# Fitting a nanobody to a patchwork of charge and grease

A surface that mixes acids, bases, histidines and nonpolar patches poses an awkward chemical problem. A binder has to cover the greasy parts while compensating each polar group it pulls away from water. Here that surface belongs to a DUF4431 domain-containing protein from Betaproteobacteria, and the binder is a nanobody. All structures and binding effects below come from computation, not from experiments.

Target sequence: MTFLRFALLAAFSLAPAARAADCLHYAGAPLTLTGTVTLKTFYGPPNYGESPKTDAREVQAVLVLPKPICVAANPQTEEEAETGQRLITLVPPAGVRFKPYQGKTVVLTGTLFHAITGHHHTPVLMEVTRVTLK

Starting nanobody: QVQLVESGGGLVQPGGSLRLSCAASGFTESIYANYWVRQAPGKGPEWLSHMDWEGDDAKYTDSVKGRFTISRDNAKNTLYLQMNSLKPDDTAVYYCVADFMSPRRPYYWGQGTQVTVSS

The two are predicted to dock like this:
């Protein structure tokens, strides 16, 4: 009969603060992002880059974030979680263009949504309701 | 009710001109881009020309560049396609398409207008 020696280790753990890297949310209450506005050209219809000689070229306003963000999934809308997002395509408020803000840092208020179609060129986009020059 | 209504199609001789109009009404969202798309008999859709909300210049596919001019009157919510130097190969149904960025609204197509270029 071989006796197995068990050392009893008292596992002493402090639960870390669970909220150190909270992600943003899709939809719901408006949130604020700060970044630099740029205009980017993307491949457009009909094939969104698979036919580069014949595909249209689309110009879209993009917010360049100083640090990446994450966005939690939204089960109600089936919007997928995203991580490492630095580029956010901007949907302007009615009558507003982002071109005058190119190269400038802004504070934007609005709601996030996930890309669904080929003309959504970043995984996360923002429907903007307010623009403030920083 | 949201609507896109094309007009200005018809029969024209080779070398002639037509001006198509697309009147938009009932949209509460920003239209991010407007396209003209044509479909000839037995062929797939050809995306000819567009204007982006943020862009400065109209864009054209090679087959119509220099002959067709897209423009928009934002006060009238109307998109135009001036078609010059028309060729028999330009015979098609021409559609106005509104592109929305909203996740809840797909591309919105007009009913189309027939253009026939024939002697």
């Amino acid at each position: 009969m071989t006796f197995l020696r068990f050392a009893l280790l008292a596992a002493f753990s402090l639960a870390p603060a669970a909220r150190a890297a909270d992600c943003l949310h899709y939809a719901g209450a408006p949130l604020t992002l700060t970044g630099t506005v740029t205009l980017k050209t993307f491949y457009g219809p009909p094939n969104y880059g698979e036919s580069p000689k014949t595909d249209a070229r689309e110009v879209q306003a993009v917010l360049v974030l100083p640090k990446p963000i994450c966005v939690a999934a939204n089960p109600q809308t089936e919007e997928e979680a995203e991580t490492g997002q630095r580029l956010i395509t901007l949907v302007p408020p009615a009558g507003v263009r982002f071109k005058p803000y190119q190269g400038k840092t802004v504070v934007l208020t609005g709601t996030l949504f996930h890309a669904i179609t080929g003309h959504h060129h970043t995984p996360v986009l923002m429907e903007v309701t307010r623009v403030t020059l920083k | 009710q949201v609507q896109l209504v094309e007009s200005g199609g018809g029969l024209v001789q080779p070398g002639g001109s037509l001006r198509l109009s697309c009147a938009a009404s009932g949209f509460t969202e920003s239209i991010y881009a407007n396209y003209w798309v044509r479909q000839a008999p037995g062929k797939g859709p050809e995306w000819l020309s567009h204007m982006d909300w943020e862009g400065d210049d109209a864009k054209y596919t090679d087959s119509v560049k220099g002959r067709f001019t897209i423009s928009r009157d934002n006060a009238k919510n109307t998109l135009y396609l001036q078609m010059n130097s028309l060729k028999p190969d330009d015979t098609a149904v021409y559609y106005c398409v509104a592109d929305f960025m909203s996740p809840r609204r797909p591309y919105y197509w007009g009913q189309g207008t027939q253009v026939t270029v024939s002697s």

Numbering runs sequentially along each chain, without an antibody numbering scheme. Mutations are always in the nanobody, mostly in its binding loops, CDR1 to CDR3. Each candidate is compared with the parent sequence, the best design up to that point.

## 1. What do Y32->S, Y35->M, E54->W and D99->A do together?

Prediction: The candidate ranks far lower, and the parent sequence stays.

In the parent, CDR1's Y32 and Y35 hydrogen-bond to the target's A61 backbone and E58. CDR2's E54 bonds to the backbone of target F98 and K99, and CDR3's D99 to target H119. The replacements probably cannot reproduce this network, but with no reliable pose, none can be singled out.

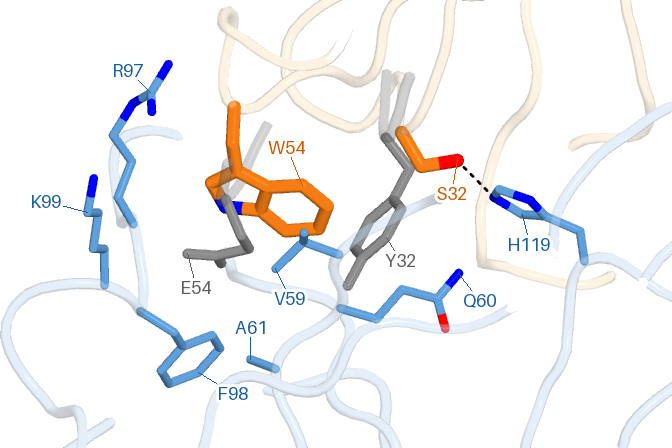
E54->W and Y32->S near target Q60, A61, F98 and K99, with old side chains gray, new ones orange and target residues blue. In every panel, a dashed line is a polar contact in that particular model; the text goes by what most predictions agree on, which may be fewer bonds.

## 2. How about Y35->L, D52->N, G55->P and D99->T?

Prediction: Computed binding goes down sharply, so all four are dropped.

Leucine lacks the hydroxyl that Y35 offers target E58. In CDR2, asparagine neutralizes D52, which bonds to the target's V59 backbone, and proline constrains a flexible glycine position. Any of these might matter, but the model finds no dependable pose.

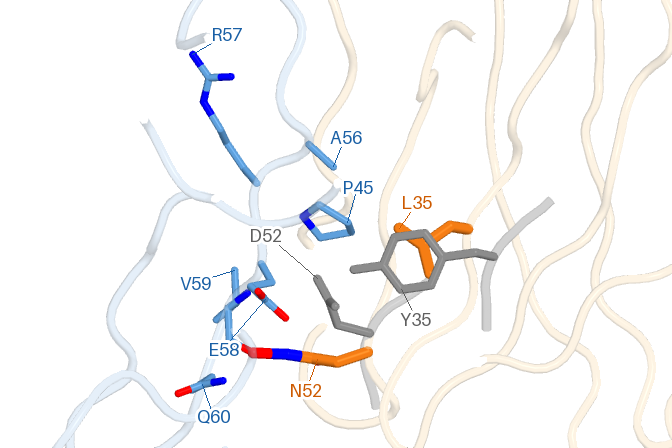
D52->N and Y35->L beside target P45, E58 and V59.

## 3. What follows from Y32->L, W53->V, E54->Y and D99->V?

Prediction: Predicted affinity falls, and the parent is kept.

The binder's L32 and V99 both touch target H119, and Y54 lies along target V59 to A61. However, side-chain hydrogen bonds from positions 32, 53, 54 and 99 disappear, as does binder D56's salt bridge to target R97. The new packing seems insufficient compensation.

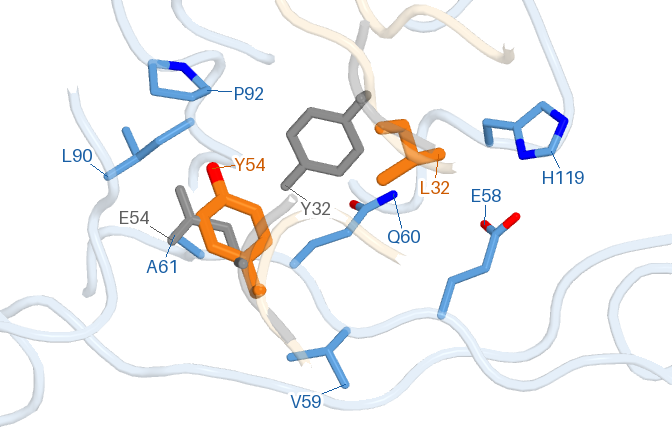
E54->Y and Y32->L with target V59, Q60, A61, P92 and H119.

## 4. What does D56->P do in CDR2?

Prediction: The mutation is computed to be unfavorable and is discarded.

The binder's D56 forms salt bridges with target R97 and K99, whereas proline only grazes K99. Lost charge pairing is a likely cause, though a stiffer backbone may contribute.

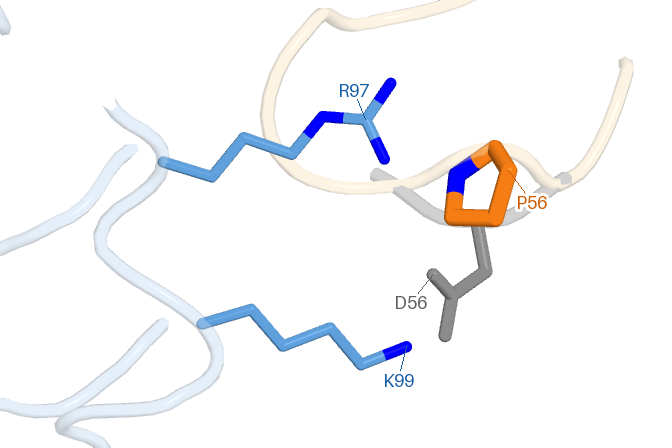
D56->P next to target R97 and K99.

## 5. What about S30->T with E54->M?

Prediction: This pair ranks far below the parent, which remains in place.

In CDR1, T30 gains a hydrogen bond to the target's P93 backbone. M54 packs against target L39 and K99, but cannot make glutamate's bonds to the backbone of F98 and K99. Binder D52 also loses its bond to target V59, suggesting that CDR2's grip loosens.

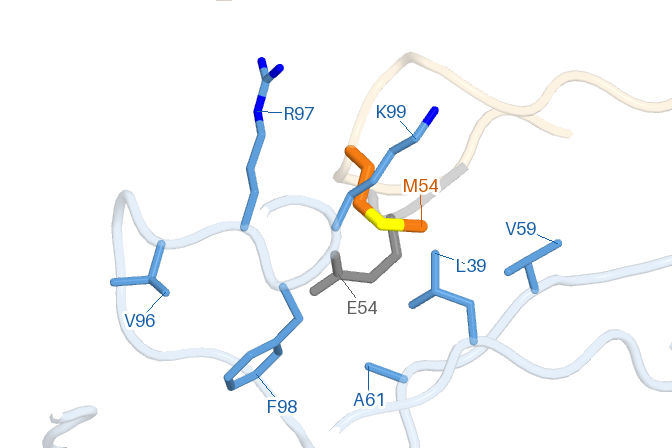
E54->M among target L39, R97, F98 and K99.

## 6. What does S102->R do in CDR3?

Prediction: Predicted affinity rises sharply, and this becomes the parent sequence.

Serine scarcely reaches the target. Arginine packs against target V91 and forms a salt bridge with E127. Its long stem and positive tip appear well matched to a nonpolar patch beside an acid, outweighing a lost backbone bond between binder M101 and target H120.

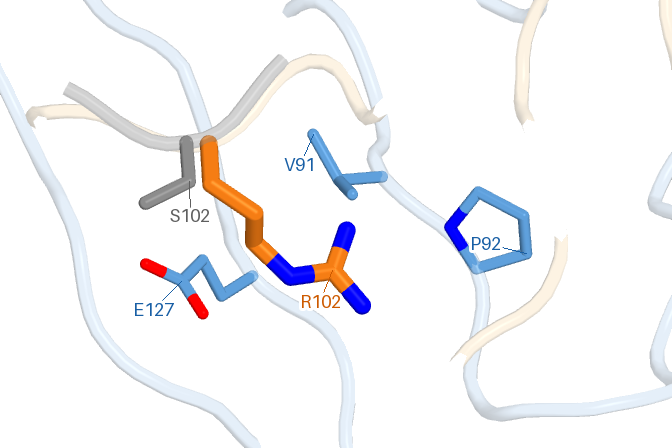
S102->R with target V91, P92 and E127.

## 7. How do I31->D and D99->I fare?

Prediction: Computed binding goes up, and both mutations carry forward.

In CDR1, I31 has no lasting contact, while D31 rests against target V91 and P92. I99 packs on target H119, which D99 only brushes in this parent. Removing an acid that started near target E58 may also ease repulsion, though neither mutation is tested alone. Meanwhile, binder W53 gains contacts with target E58, Q60 and H119, and binder Y32 loses its packing.

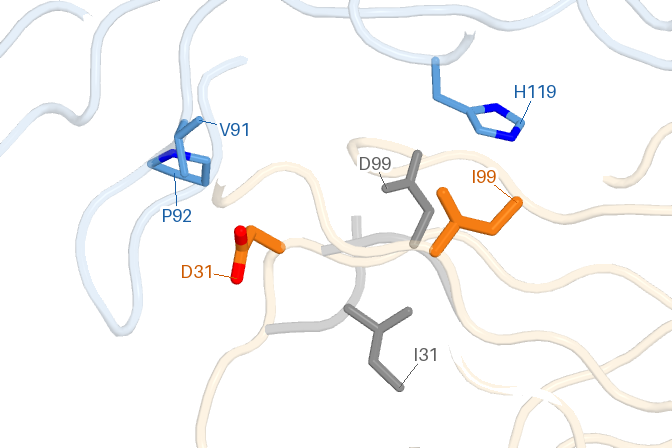
I31->D and D99->I near target V91, P92 and H119.

## 8. What happens with E54->I, F100->Y, M101->R and R102->F?

Prediction: The candidate ranks much lower and is set aside.

No reliable pose emerges. The mutations remove E54's hydrogen-bonding carboxylate and R102's partnership with target E127, and put a charge where M101 packs against target V91 and L125. Each is a plausible liability.

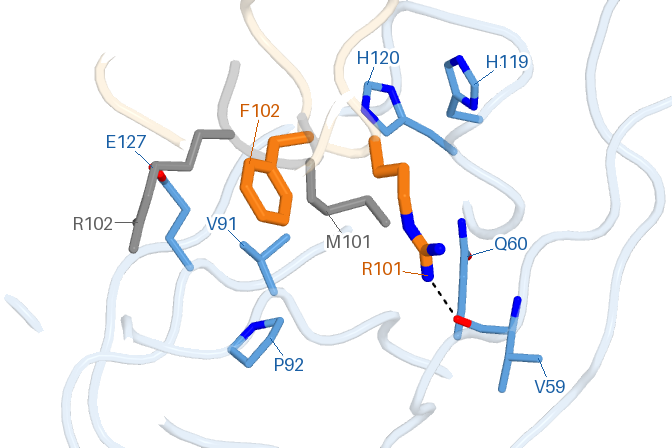
M101->R and R102->F around target V91, H120 and E127.

## 9. And H50->L, I99->R, F100->Y and R104->K?

Prediction: The combination is computed to be strongly unfavorable, leaving the parent unchanged.

Leucine cannot make binder H50's hydrogen bond to the target's R57 backbone, and arginine puts a charge where I99 meets target H119. Binder F100 and R104 have no steady contacts to lose. Without a trustworthy pose, the cause remains uncertain.

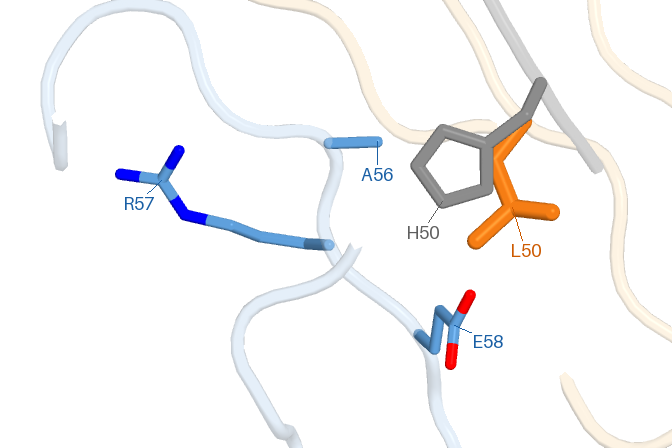
H50->L beside target A56, R57 and E58.

## 10. What comes of N34->M, M101->L, P106->F and Y107->E?

Prediction: This candidate ranks higher and takes over as the parent sequence.

In CDR3, F106 packs against target I116 and T117, where proline had no steady contact. L101 touches less of the target than methionine but keeps its backbone bond to H120, and E107 preserves tyrosine's hydrogen bond to target H119. Position 34 has no stable contact before or after. The new aromatic packing is an appealing explanation, but the four share the credit.

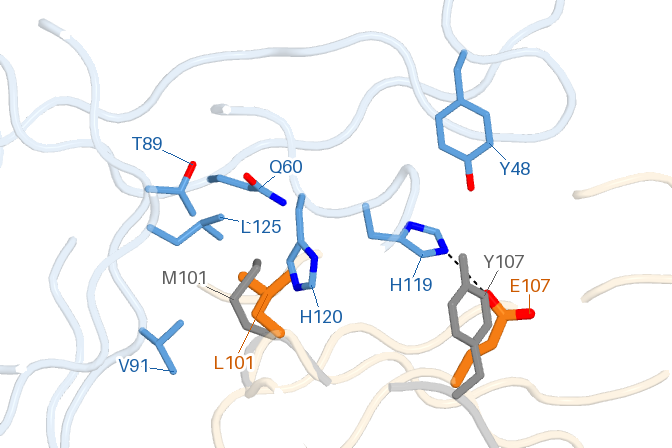
M101->L and Y107->E with target Q60, V91, H119 and H120.

## 11. What does Y35->W do in CDR1?

Prediction: Predicted affinity falls steeply, so tyrosine stays.

Both rings pack against target P45, A56 and E58, but only tyrosine hydrogen-bonds to E58. That points to the hydroxyl as important, although tryptophan's bulk could also hurt.

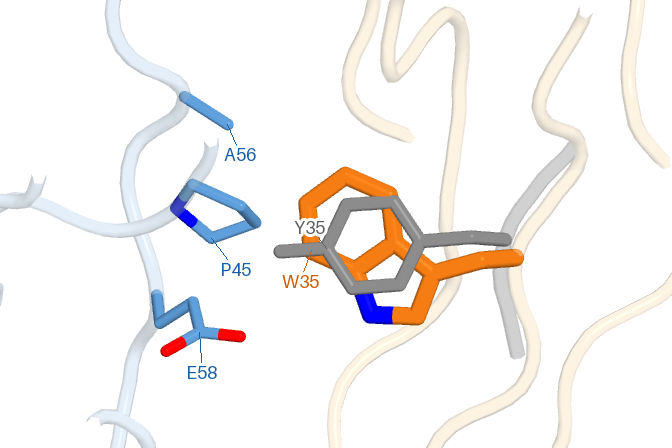
Y35->W against target P45, A56 and E58.

## 12. How do W53->A and R105->D compare with the parent?

Prediction: Computed binding goes down, and neither is kept.

Alanine gives up W53's packing on target E58, Q60 and H119, while position 105 stays out of contact. Binder R104 gains a salt bridge to target E127, but R102 loses contacts with target V91 and P92. The missing ring is the likelier cause, though it is not isolated.

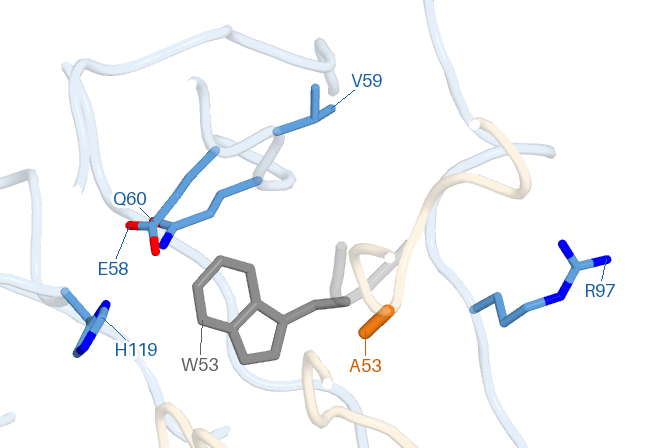
W53->A near target E58, Q60 and H119.

## 13. What does E54->A do alone?

Prediction: It ranks far lower, and glutamate is retained.

Binder E54 packs among target L39, A61, R97 and F98 and bonds to the backbone of F98 and K99. Alanine merely touches V59 and Q60. Larger replacements also appear only in lower-ranking candidates, suggesting that this site needs the carboxylate as well as reach.

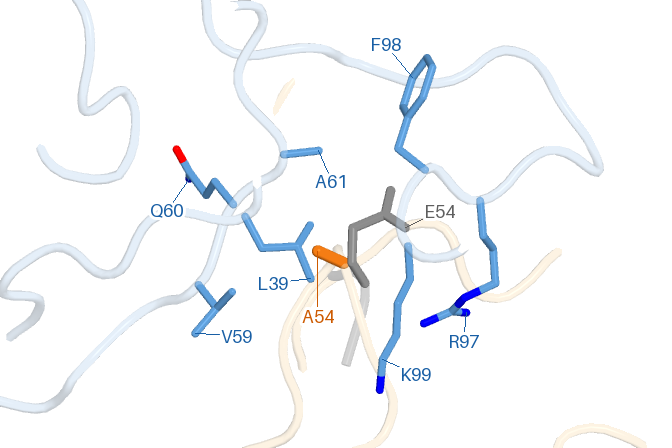
E54->A with target L39, V59, Q60, F98 and K99.

## 14. What about Y32->L by itself?

Prediction: Predicted affinity is essentially unchanged, and the parent stays.

Neither side chain holds a target contact in this background, which probably explains the tolerance. The result need not apply to the starting design, where Y32 does touch the target.

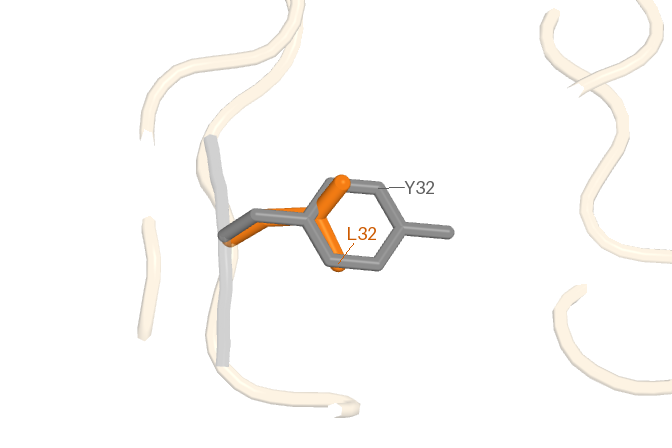
Y32->L, with no target residue close enough to draw.

## 15. What does G55->D do in CDR2?

Prediction: The candidate ranks about level with the parent and is not adopted.

Unlike glycine, D55 packs on target V59 and forms a salt bridge with K99, while binder K59 loses contact with target R57. The contacts do not clearly explain why the new bridge brings no gain.

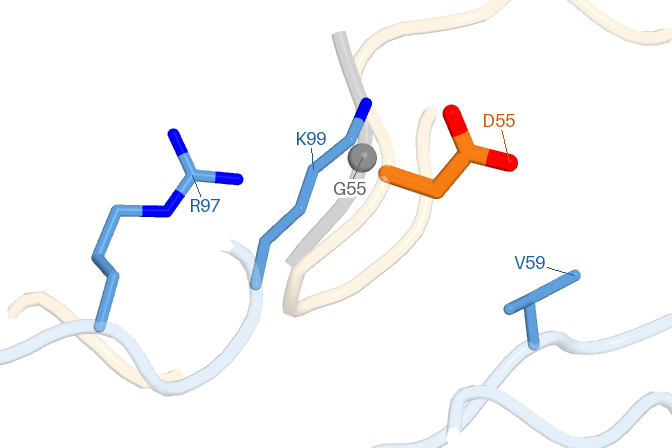
G55->D beside target V59, R97 and K99.

## What this target wants from a binder

Candidate 10 is the overall best, ranking far above the start with a confidently modelled interface. It carries I31->D, N34->M, D99->I, M101->L, S102->R, P106->F and Y107->E.

Final nanobody: QVQLVESGGGLVQPGGSLRLSCAASGFTESDYAMYWVRQAPGKGPEWLSHMDWEGDDAKYTDSVKGRFTISRDNAKNTLYLQMNSLKPDDTAVYYCVAIFLRPRRFEYWGQGTQVTVSS

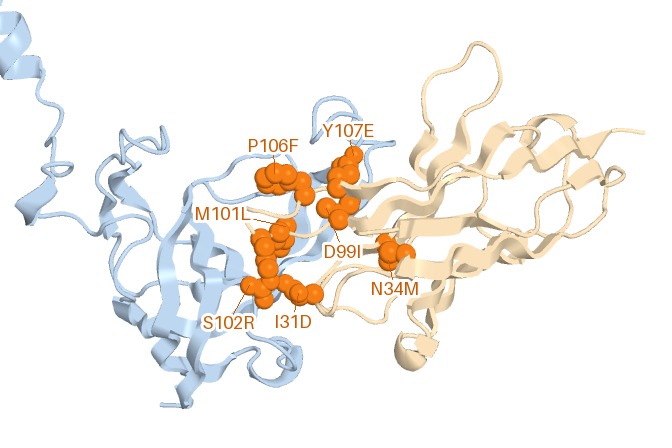
The final complex, with the target pale blue, the binder pale orange and side chains that differ from the start as orange spheres.

The predictions most clearly favor three binder residues: tyrosine at 35 to hydrogen-bond with target E58, glutamate at 54 to engage the backbone of target F98 and K99, and arginine at 102 to lie across target V91 and pair with E127. Aspartate at 56 is preferred to proline in the starting design, though its salt bridges are not seen in the final model.

With less direct evidence, they favor nonpolar side chains at binder positions 53, 99 and 101 around target H119 and H120, and an aromatic ring at 106 against target I116 and T117. Binder H50 and D52 add hydrogen bonds to the target's backbone.

The predictions argue against trading the polar anchors for greasy side chains, against proline at 56 and, tentatively, against arginine at 99 or 101. An extra salt bridge does not always improve computed binding, so each charge needs to be judged in its surroundings.